# Redesigning an antibody interface against Fusarium myroilysin

The starting design is an antibody Fv whose heavy chain (HC) and light chain (LC) sit across strands and loops of myroilysin from Fusarium.

Target sequence, possibly a single domain: MKITSFLASVFAAHYASAEMVYLVNSVKGNEISSGMAWYADAGSAANLARPQDYTDVTHGSNVHWEGNPVKGTFGSGVTFTSNIFSDAASKDLNKWVGSGSNGYKEFTCWKAFSNRGKPFLLYRVDGWEVYSIYYCGSKD

Starting design: VH: EVQLVQSGAEVKKPGASVKVSCKASGYTFTNYAMHWVRQAPGQGLEWIGGIIPFLGKAIYRRKFQGRVTMTADTSTSTVYMELSSLRSEDTAVYYCARKFGSALAYWGQGTLVTVSS VL: DVQVTQSPSSLSASVGDRVTITCRSSQSLKDSGGKPLLSWYLHKPGKAPQLLIYEASKRASGVPDRFSGSGSGTDFTLTISSLQPEDFATYYCMQDDFKELTFGQGTKVEIK

The two are predicted to dock like this:
């Protein structure tokens, strides 16, 4: 039970067809980046599936997700803003850690991995391994 | 300000191991990769490997694979490089350097490791 | 495996001279934004290396205007437009290939 088990837990936490925005850190060899991965619903993220939309937040380093707003604008032109609590890094898997908005919907954000573990792989693309740090699901 | 402060000089015998530390300050430790570079006397700069602290994942230059281990302690913002089975050719100044993008922008002061019989 | 070759291995020059150092990579390597993965460093004995140029052509903070980088693909050049006394040092290029970092062998710039 590995990556699919994590994604199944995300499904259980978010009934209905919530839009998902994953706050991610990614690695290609010795290169790192942070970004946002959009999925139409939680099921679309299963089995290492690529997101339907993606935006970079940083290249060459990872962004500090906690304690400040972080913005990303998708190829669709929609901007997502995350507001992750300053103490989110200490929270365990599936704990409430903040909020987000895309200007149309409000999102609730949760810890994507155990505070005693390491982030889980969300998907791969072009040699990049993309790891989920937080995940945000739309309300309603 | 970004600072990388390394541990002091070491003298070792062939076959021993050495562990060099690099303590980071002035930035969010887990947001940047840390790399190690050495220069032996009369030689150029040689990359040894790097570590990505948020994963604890390291990548080593192939020639050092099996002899080097890099670890990160996020609670102390410190990276360690341990080189085992030391030989006289491992005598060098060892630097830690923080990576940003494709470049090594900030460097530690260097640690001289001398391997002599 | 990426191979990185600098030329020349050494050179002698006088203060005020224009100095050109070349770096050739066996592969053309760029990041996702199309930026070249090539950087230049200055190194003096007893001191840590100093980043001069990143992304082939961008000067690092605090680096004087006399230093410039150019090139793309596999061929890159560092130019010092008017050599100063503090510029006598060894210069290295470095290629990032997403797995390893590879330094050129260095170019020693000496007083004539």
């Amino acid at each position: 039970m590995k990556i699919t088990s994590f994604l199944a837990s995300v499904f259980a936490a978010h009934y209905a067809s919530a839009e998902m925005v994953y706050l991610v850190n990614s690695v290609k060899g010795n290169e790192i980046s942070s970004g946002m991965a959009w999925y139409a619903d939680a099921g679309s993220a299963a089995n290492l599936a690529r997101p339907q939309d993606y935006t970079d937040v940083t290249h060459g380093s990872n962004v500090h997700w906690e304690g400040n707003p972080v913005k990303g604008t998708f190829g669709s032109g929609v901007t997502f803003t995350s507001n992750i609590f300053s103490d989110a890094a200490s929270k365990d898997l599936n704990k409430w850690v903040g909020s987000g908005s895309n200007g149309y919907k409000e999102f609730t954000c949760w810890k994507a991995f155990s505070n005693r573990g390491k982030p889980f792989l969300l998907y791969r693309v072009d040699g990049w391994e993309v790891y989920s740090i937080y995940y945000c699901g739309s309300k309603d | 300000e970004v600072q990388l402060v390394q541990s002091g000089a070491e003298v070792k015998k062939p076959g021993a191991s050495v562990k060099v530390s690099c303590k980071a300050s002035g930035y969010t430790f887990t947001n940047y990769a840390m790399h190690w570079v050495r220069q032996a006397p009369g030689q150029g700069l040689e990359w040894i490997g790097g570590i990505i602290p948020f994963l604890g994942k390291a990548i080593y230059r192939r020639k050092f694979q099996g002899r080097v281990t890099m670890t990160a302690d996020t609670s102390t913002s410190t990276v360690y490089m341990e080189l085992s089975s030391l030989r006289s050719e491992d005598t060098a100044v060892y630097y830690c350097a923080r990576k940003f993008g494709s470049a090594l922008a900030y460097w530690g002061q260097g640690t001289l490791v001398t391997v002599s019989s | 495996d990426v191979q990185v070759t600098q030329s020349p291995s050494s050179l002698s020059a006088s203060v005020g001279d224009r100095v050109t150092i070349t770096c050739r990579s066996s592969q053309s390597l760029k990041d996702s934004g199309g930026k070249p993965l090539l950087s230049w460093y200055l190194h003096k004995p007893g001191k840590a290396p100093q980043l001069l140029i990143y992304e082939a052509s961008k000067r690092a903070s605090g680096v004087p205007d006399r230093f410039s980088g150019s090139g793309s693909g596999t061929d890159f050049t560092l130019t010092i437009s008017s050599l100063q006394p503090e510029d006598f040092a060894t210069y290295y290029c470095m290629q990032d290939d997403f797995k390893e970092l590879t330094f050129g062998q260095g170019t020693k710039v000496e007083i004539k």

Numbering is sequential along each chain. HC Ile52 and Phe54 lie against the surface around target Val27, while HC Asn31, Tyr32, Phe100 and Gly101 meet the target's Gly60–Asn62 loop. Both CDR3 loops hydrogen-bond to target Asn30, and HC Lys57 and Lys99 form salt bridges with target Glu129 and Glu31, respectively. Every structure and binding outcome here is computed, not measured.

## HC I59L/F100V with LC D96S

What happens when HC I59L/F100V accompanies LC D96S?

The design is predicted to bind far more weakly than the start, which remains the incumbent. HC Leu59 still meets target Gly29, and LC Ser96 removes a negative charge near target Glu31. However, HC Val100 loses the phenylalanine's contact with target Ser61, and LC Ser32 loses its hydrogen bond to target His59. These losses may outweigh any electrostatic relief.

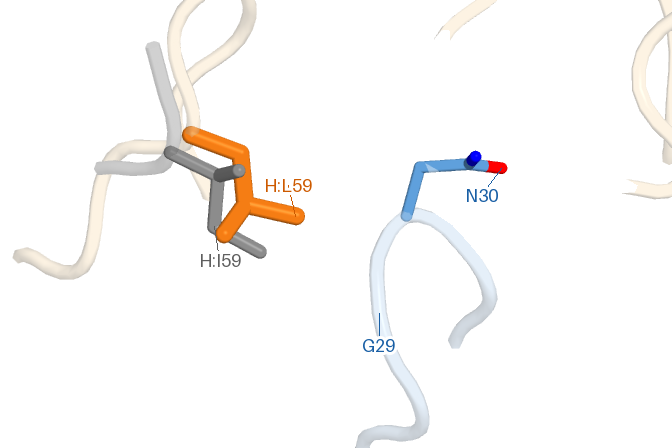
HC I59L, with the old side chain gray, the new one orange, and target Gly29 and Asn30 blue. Throughout, dashed lines are the polar contacts of just the one model drawn; the text goes by what most predictions agree on, which may be fewer bonds.

## HC I52L

How does HC I52L fare?

It brings a large predicted loss. In CDR2, HC Ile52 rests against target Val27 and Ile32; with leucine, no reliable pose emerges. The two side chains are isomers, so shape may matter here.

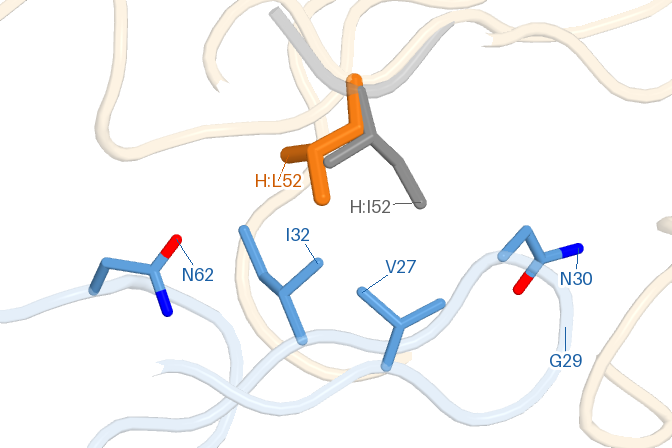
HC I52L laid onto the earlier pose, beside target Val27, Ile32 and Asn62.

## LC F98D

What does LC F98D do in CDR3?

Predicted binding is about unchanged, and the incumbent stays. Aspartate keeps the backbone hydrogen bond with target Asn30 but puts a like charge near target Glu31, where the ring rested. LC Ser32 gains contact with target Trp128, while HC Lys99 loses a hydrogen bond to target Asn30.

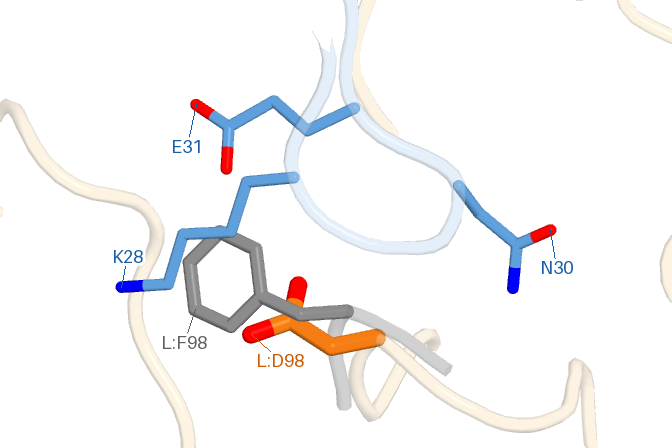
LC F98D with target Lys28, Asn30 and Glu31.

## HC I59V with LC F98L

What comes of pairing HC I59V with LC F98L?

The design is predicted to bind about as tightly as the incumbent and is not adopted. The shorter HC Val59 only grazes target Gly29. LC Leu98 keeps the backbone bond with target Asn30 but leaves target Glu31, which gains a hydrogen bond from LC Ser32, perhaps in compensation.

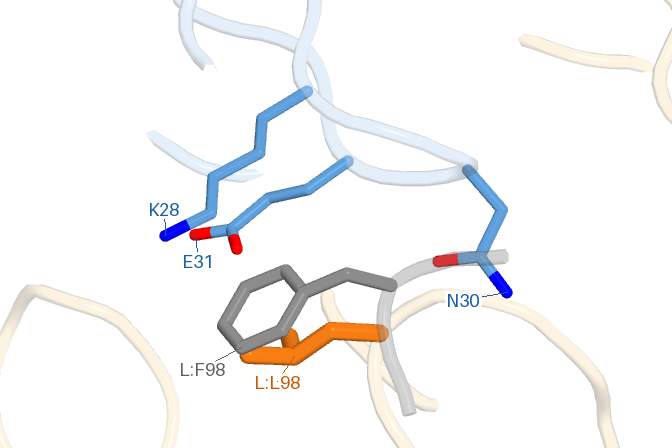
LC F98L with target Lys28, Asn30 and Glu31.

## HC F54Y

Does the hydroxyl added by HC F54Y matter?

Yes: binding is predicted to be far weaker. HC Phe54 nestles among target Asn25, Val27, Asn62, Pro119 and Tyr131, whereas the tyrosine design cannot be placed with confidence. This site may lack room or a partner for the hydroxyl.

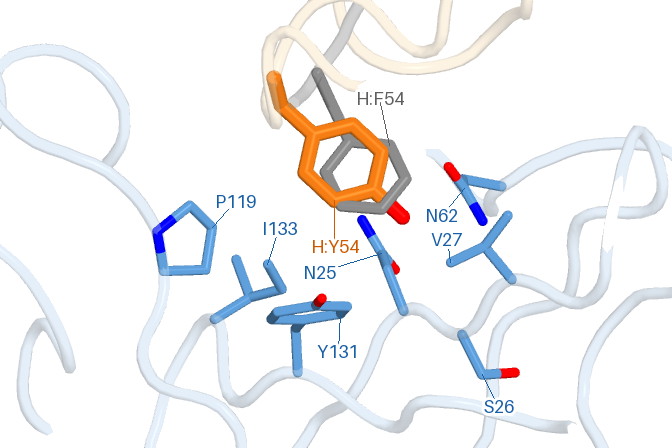
HC F54Y among target Asn25, Val27, Asn62, Pro119 and Tyr131.

## LC K58T/F98V

How does LC K58T/F98V compare?

It is predicted to bind more tightly and becomes the incumbent. LC Val98 trades contact with target Glu31 for target Lys28, and its backbone makes a further hydrogen bond to target Asn30. A compact, branched residue may seat this loop better. LC position 58, in CDR2, has no steady target contact before or after, though an indirect contribution remains possible.

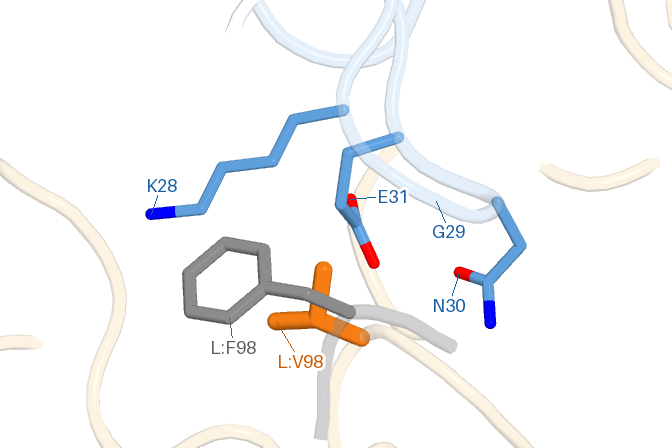
LC F98V beside target Lys28 through Glu31.

## LC V98P

What follows from LC V98P?

A predicted loss follows, so valine stays. Proline retains the backbone-to-backbone bond with target Asn30 but loses valine's additional bond there and its contact with target Lys28. A new bond from the LC Asp97 backbone to target Asn30 apparently does not compensate.

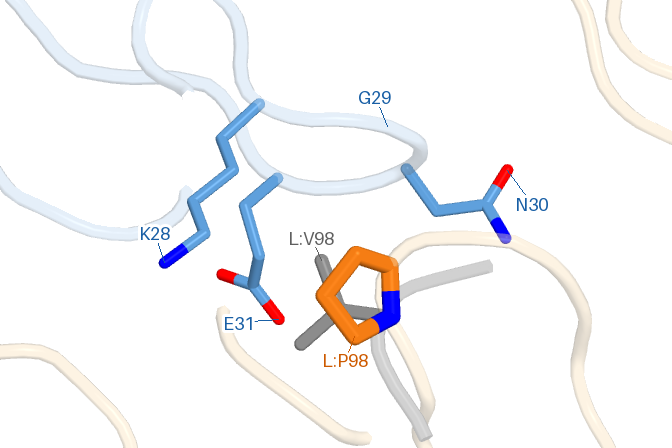
LC V98P beside target Lys28 through Glu31.

## HC Y32P

What is the effect of HC Y32P in CDR1?

The design is predicted to bind far more weakly. HC Tyr32 lies against target Ser61, and the proline version has no dependable pose. Losing the aromatic ring, constraining the backbone, or both could be responsible.

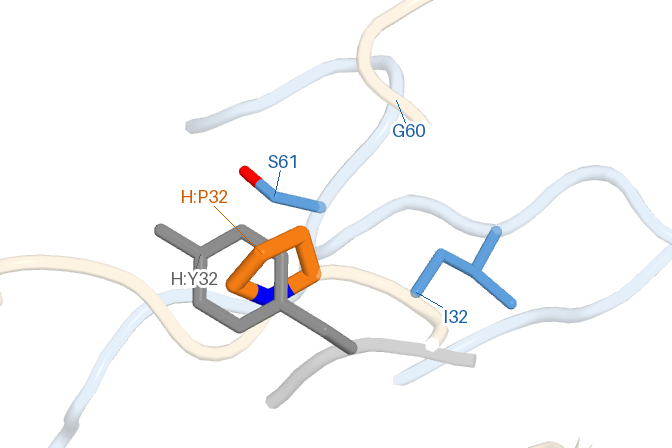
HC Y32P with target Ile32, Gly60 and Ser61.

## HC A33L/K99Q with LC V98Y

Where does HC A33L/K99Q with LC V98Y lead?

It leads to a large predicted loss. HC Leu33 reaches target Asn30 and Ile32, but HC Ile52 loses target Ile32 and HC Phe100 loses target Ser61. HC Gln99 lacks lysine's hydrogen bond to the target Asn30 backbone. LC Tyr98 meets target Glu31 instead of Lys28 and drops valine's additional bond. Added bulk may displace neighbors, but no single replacement can be blamed.

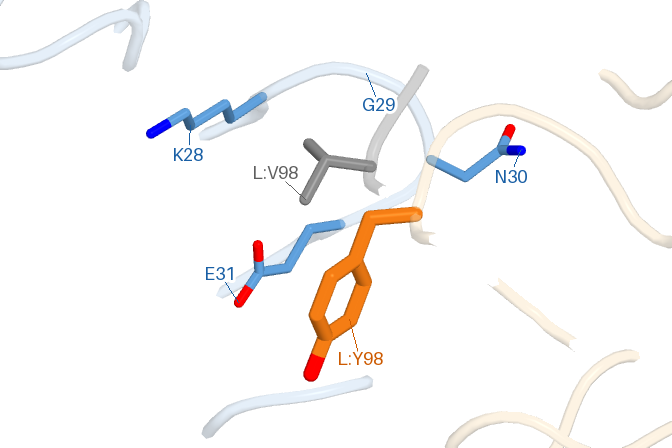
LC V98Y beside target Lys28 through Glu31.

## HC H35T

What does HC H35T change?

It yields a predicted gain and joins LC K58T/F98V in the incumbent. In CDR1, HC His35 touches target Asn30, whereas the smaller threonine makes no lasting target contact. The contacts do not explain the gain.

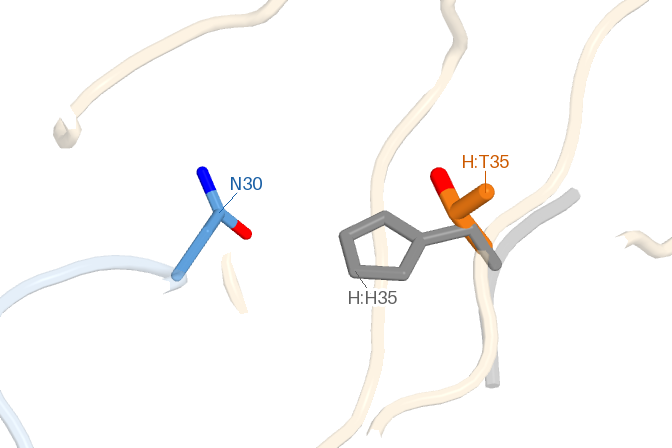
HC H35T with target Asn30.

## HC I52N/F54M with LC S32D

How do HC I52N/F54M and LC S32D perform together?

Predicted binding is far weaker, with no trustworthy pose. Asparagine brings polarity where HC Ile52 meets target Val27 and Ile32, methionine removes the HC Phe54 ring, and aspartate replaces the LC serine bonded to target His59. Disrupted hydrophobic packing is a plausible cause.

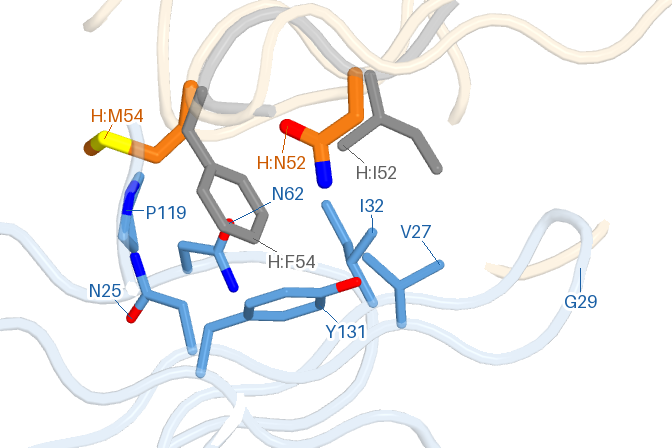
HC I52N/F54M with target Asn25, Val27, Ile32, Asn62, Pro119 and Tyr131.

## HC I52L on the updated incumbent

Does HC I52L behave differently in this background?

No, it again gives a large predicted loss. This time leucine contacts target Val27 and Ile32 as isoleucine does, but HC Phe54 loses target Val27. The altered branching may disturb how these neighbors fit together.

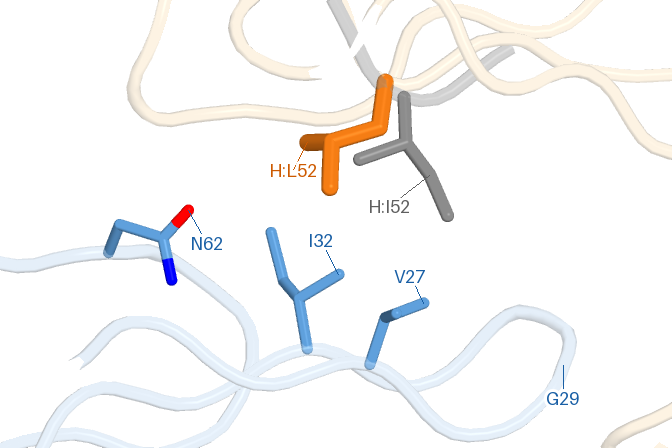
HC I52L with target Val27, Gly29, Ile32 and Asn62.

## LC S32P/L38F/V98P

What results from LC S32P/L38F/V98P?

The design is predicted to bind more tightly, and all three replacements enter the incumbent. In CDR1, LC Pro32 exchanges serine's hydrogen bond to target His59 for packing against target His59 and Trp128, aromatic rings that generally suit proline. LC position 38 still has no steady target contact.

LC Pro98 now preserves valine's contacts with target Lys28 and Asn30, and a backbone bond to that asparagine passes from LC Lys99 to LC Asp97. HC Lys99 regains its salt bridge with target Glu31, although LC Asp96 also approaches that glutamate. Since LC V98P alone is a predicted loss, its companions probably supply the gain or change how it fits.

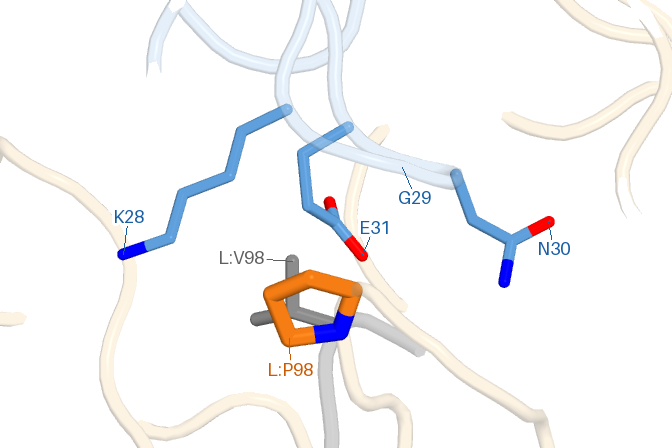
LC V98P beside target Lys28 through Glu31.

## HC F54T/K99Y with LC K99L

What about HC F54T/K99Y with LC K99L?

The predicted loss is large, the pose is uncertain, and the incumbent stands. Threonine probably cannot fill the space of HC Phe54, and tyrosine lacks the charge that pairs HC Lys99 with target Glu31. LC Lys99 only brushes target Asn30 beforehand, so its replacement may matter less.

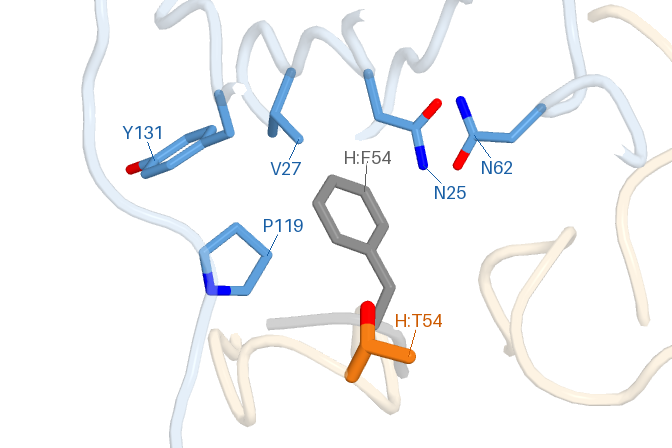
HC F54T laid onto the earlier pose, among target Asn25, Val27, Asn62, Pro119 and Tyr131.

## HC H35T with LC S32P/L38F/K58T/F98P

Which design is best overall?

The last incumbent, carrying HC H35T and LC S32P/L38F/K58T/F98P, is predicted to bind far more tightly than the start, with a confidently modelled interface.

Final design: VH: EVQLVQSGAEVKKPGASVKVSCKASGYTFTNYAMTWVRQAPGQGLEWIGGIIPFLGKAIYRRKFQGRVTMTADTSTSTVYMELSSLRSEDTAVYYCARKFGSALAYWGQGTLVTVSS VL: DVQVTQSPSSLSASVGDRVTITCRSSQSLKDPGGKPLFSWYLHKPGKAPQLLIYEASTRASGVPDRFSGSGSGTDFTLTISSLQPEDFATYYCMQDDPKELTFGQGTKVEIK

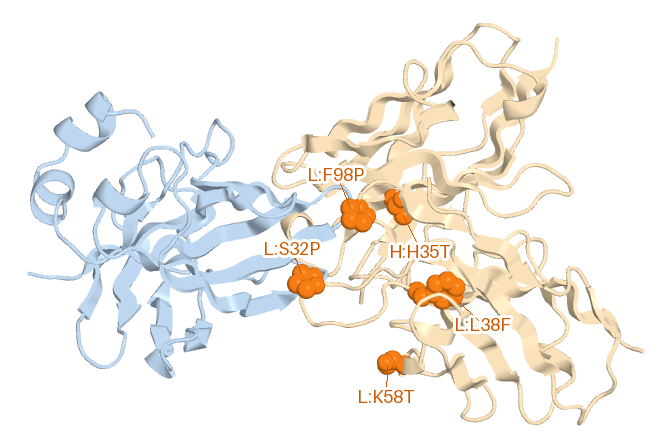
The final complex, with the target pale blue, the binder pale orange, and side chains that differ from the start as orange spheres.

## What does this target want from a binder?

The predictions favor a precise hydrophobic fit around target Val27, supplied by HC Ile52 and Phe54. They also favor keeping aromatic HC Tyr32 and Phe100 against target Ser61, and positive HC Lys99 beside target Asn30 and Glu31, although the evidence for HC positions 99 and 100 comes only from combined replacements. The salt bridge from HC Lys57 to target Glu129 is present but untested.

LC position 98 holds target Asn30 through its backbone and tolerates varied side chains. The favored designs place a compact one against target Lys28: valine, or proline when accompanied by LC Pro32 and Phe38. Threonine is preferred to histidine at HC position 35, for unclear reasons.

The predictions argue against proline at HC position 32, against LC V98P alone, and against even the seemingly conservative HC I52L and F54Y.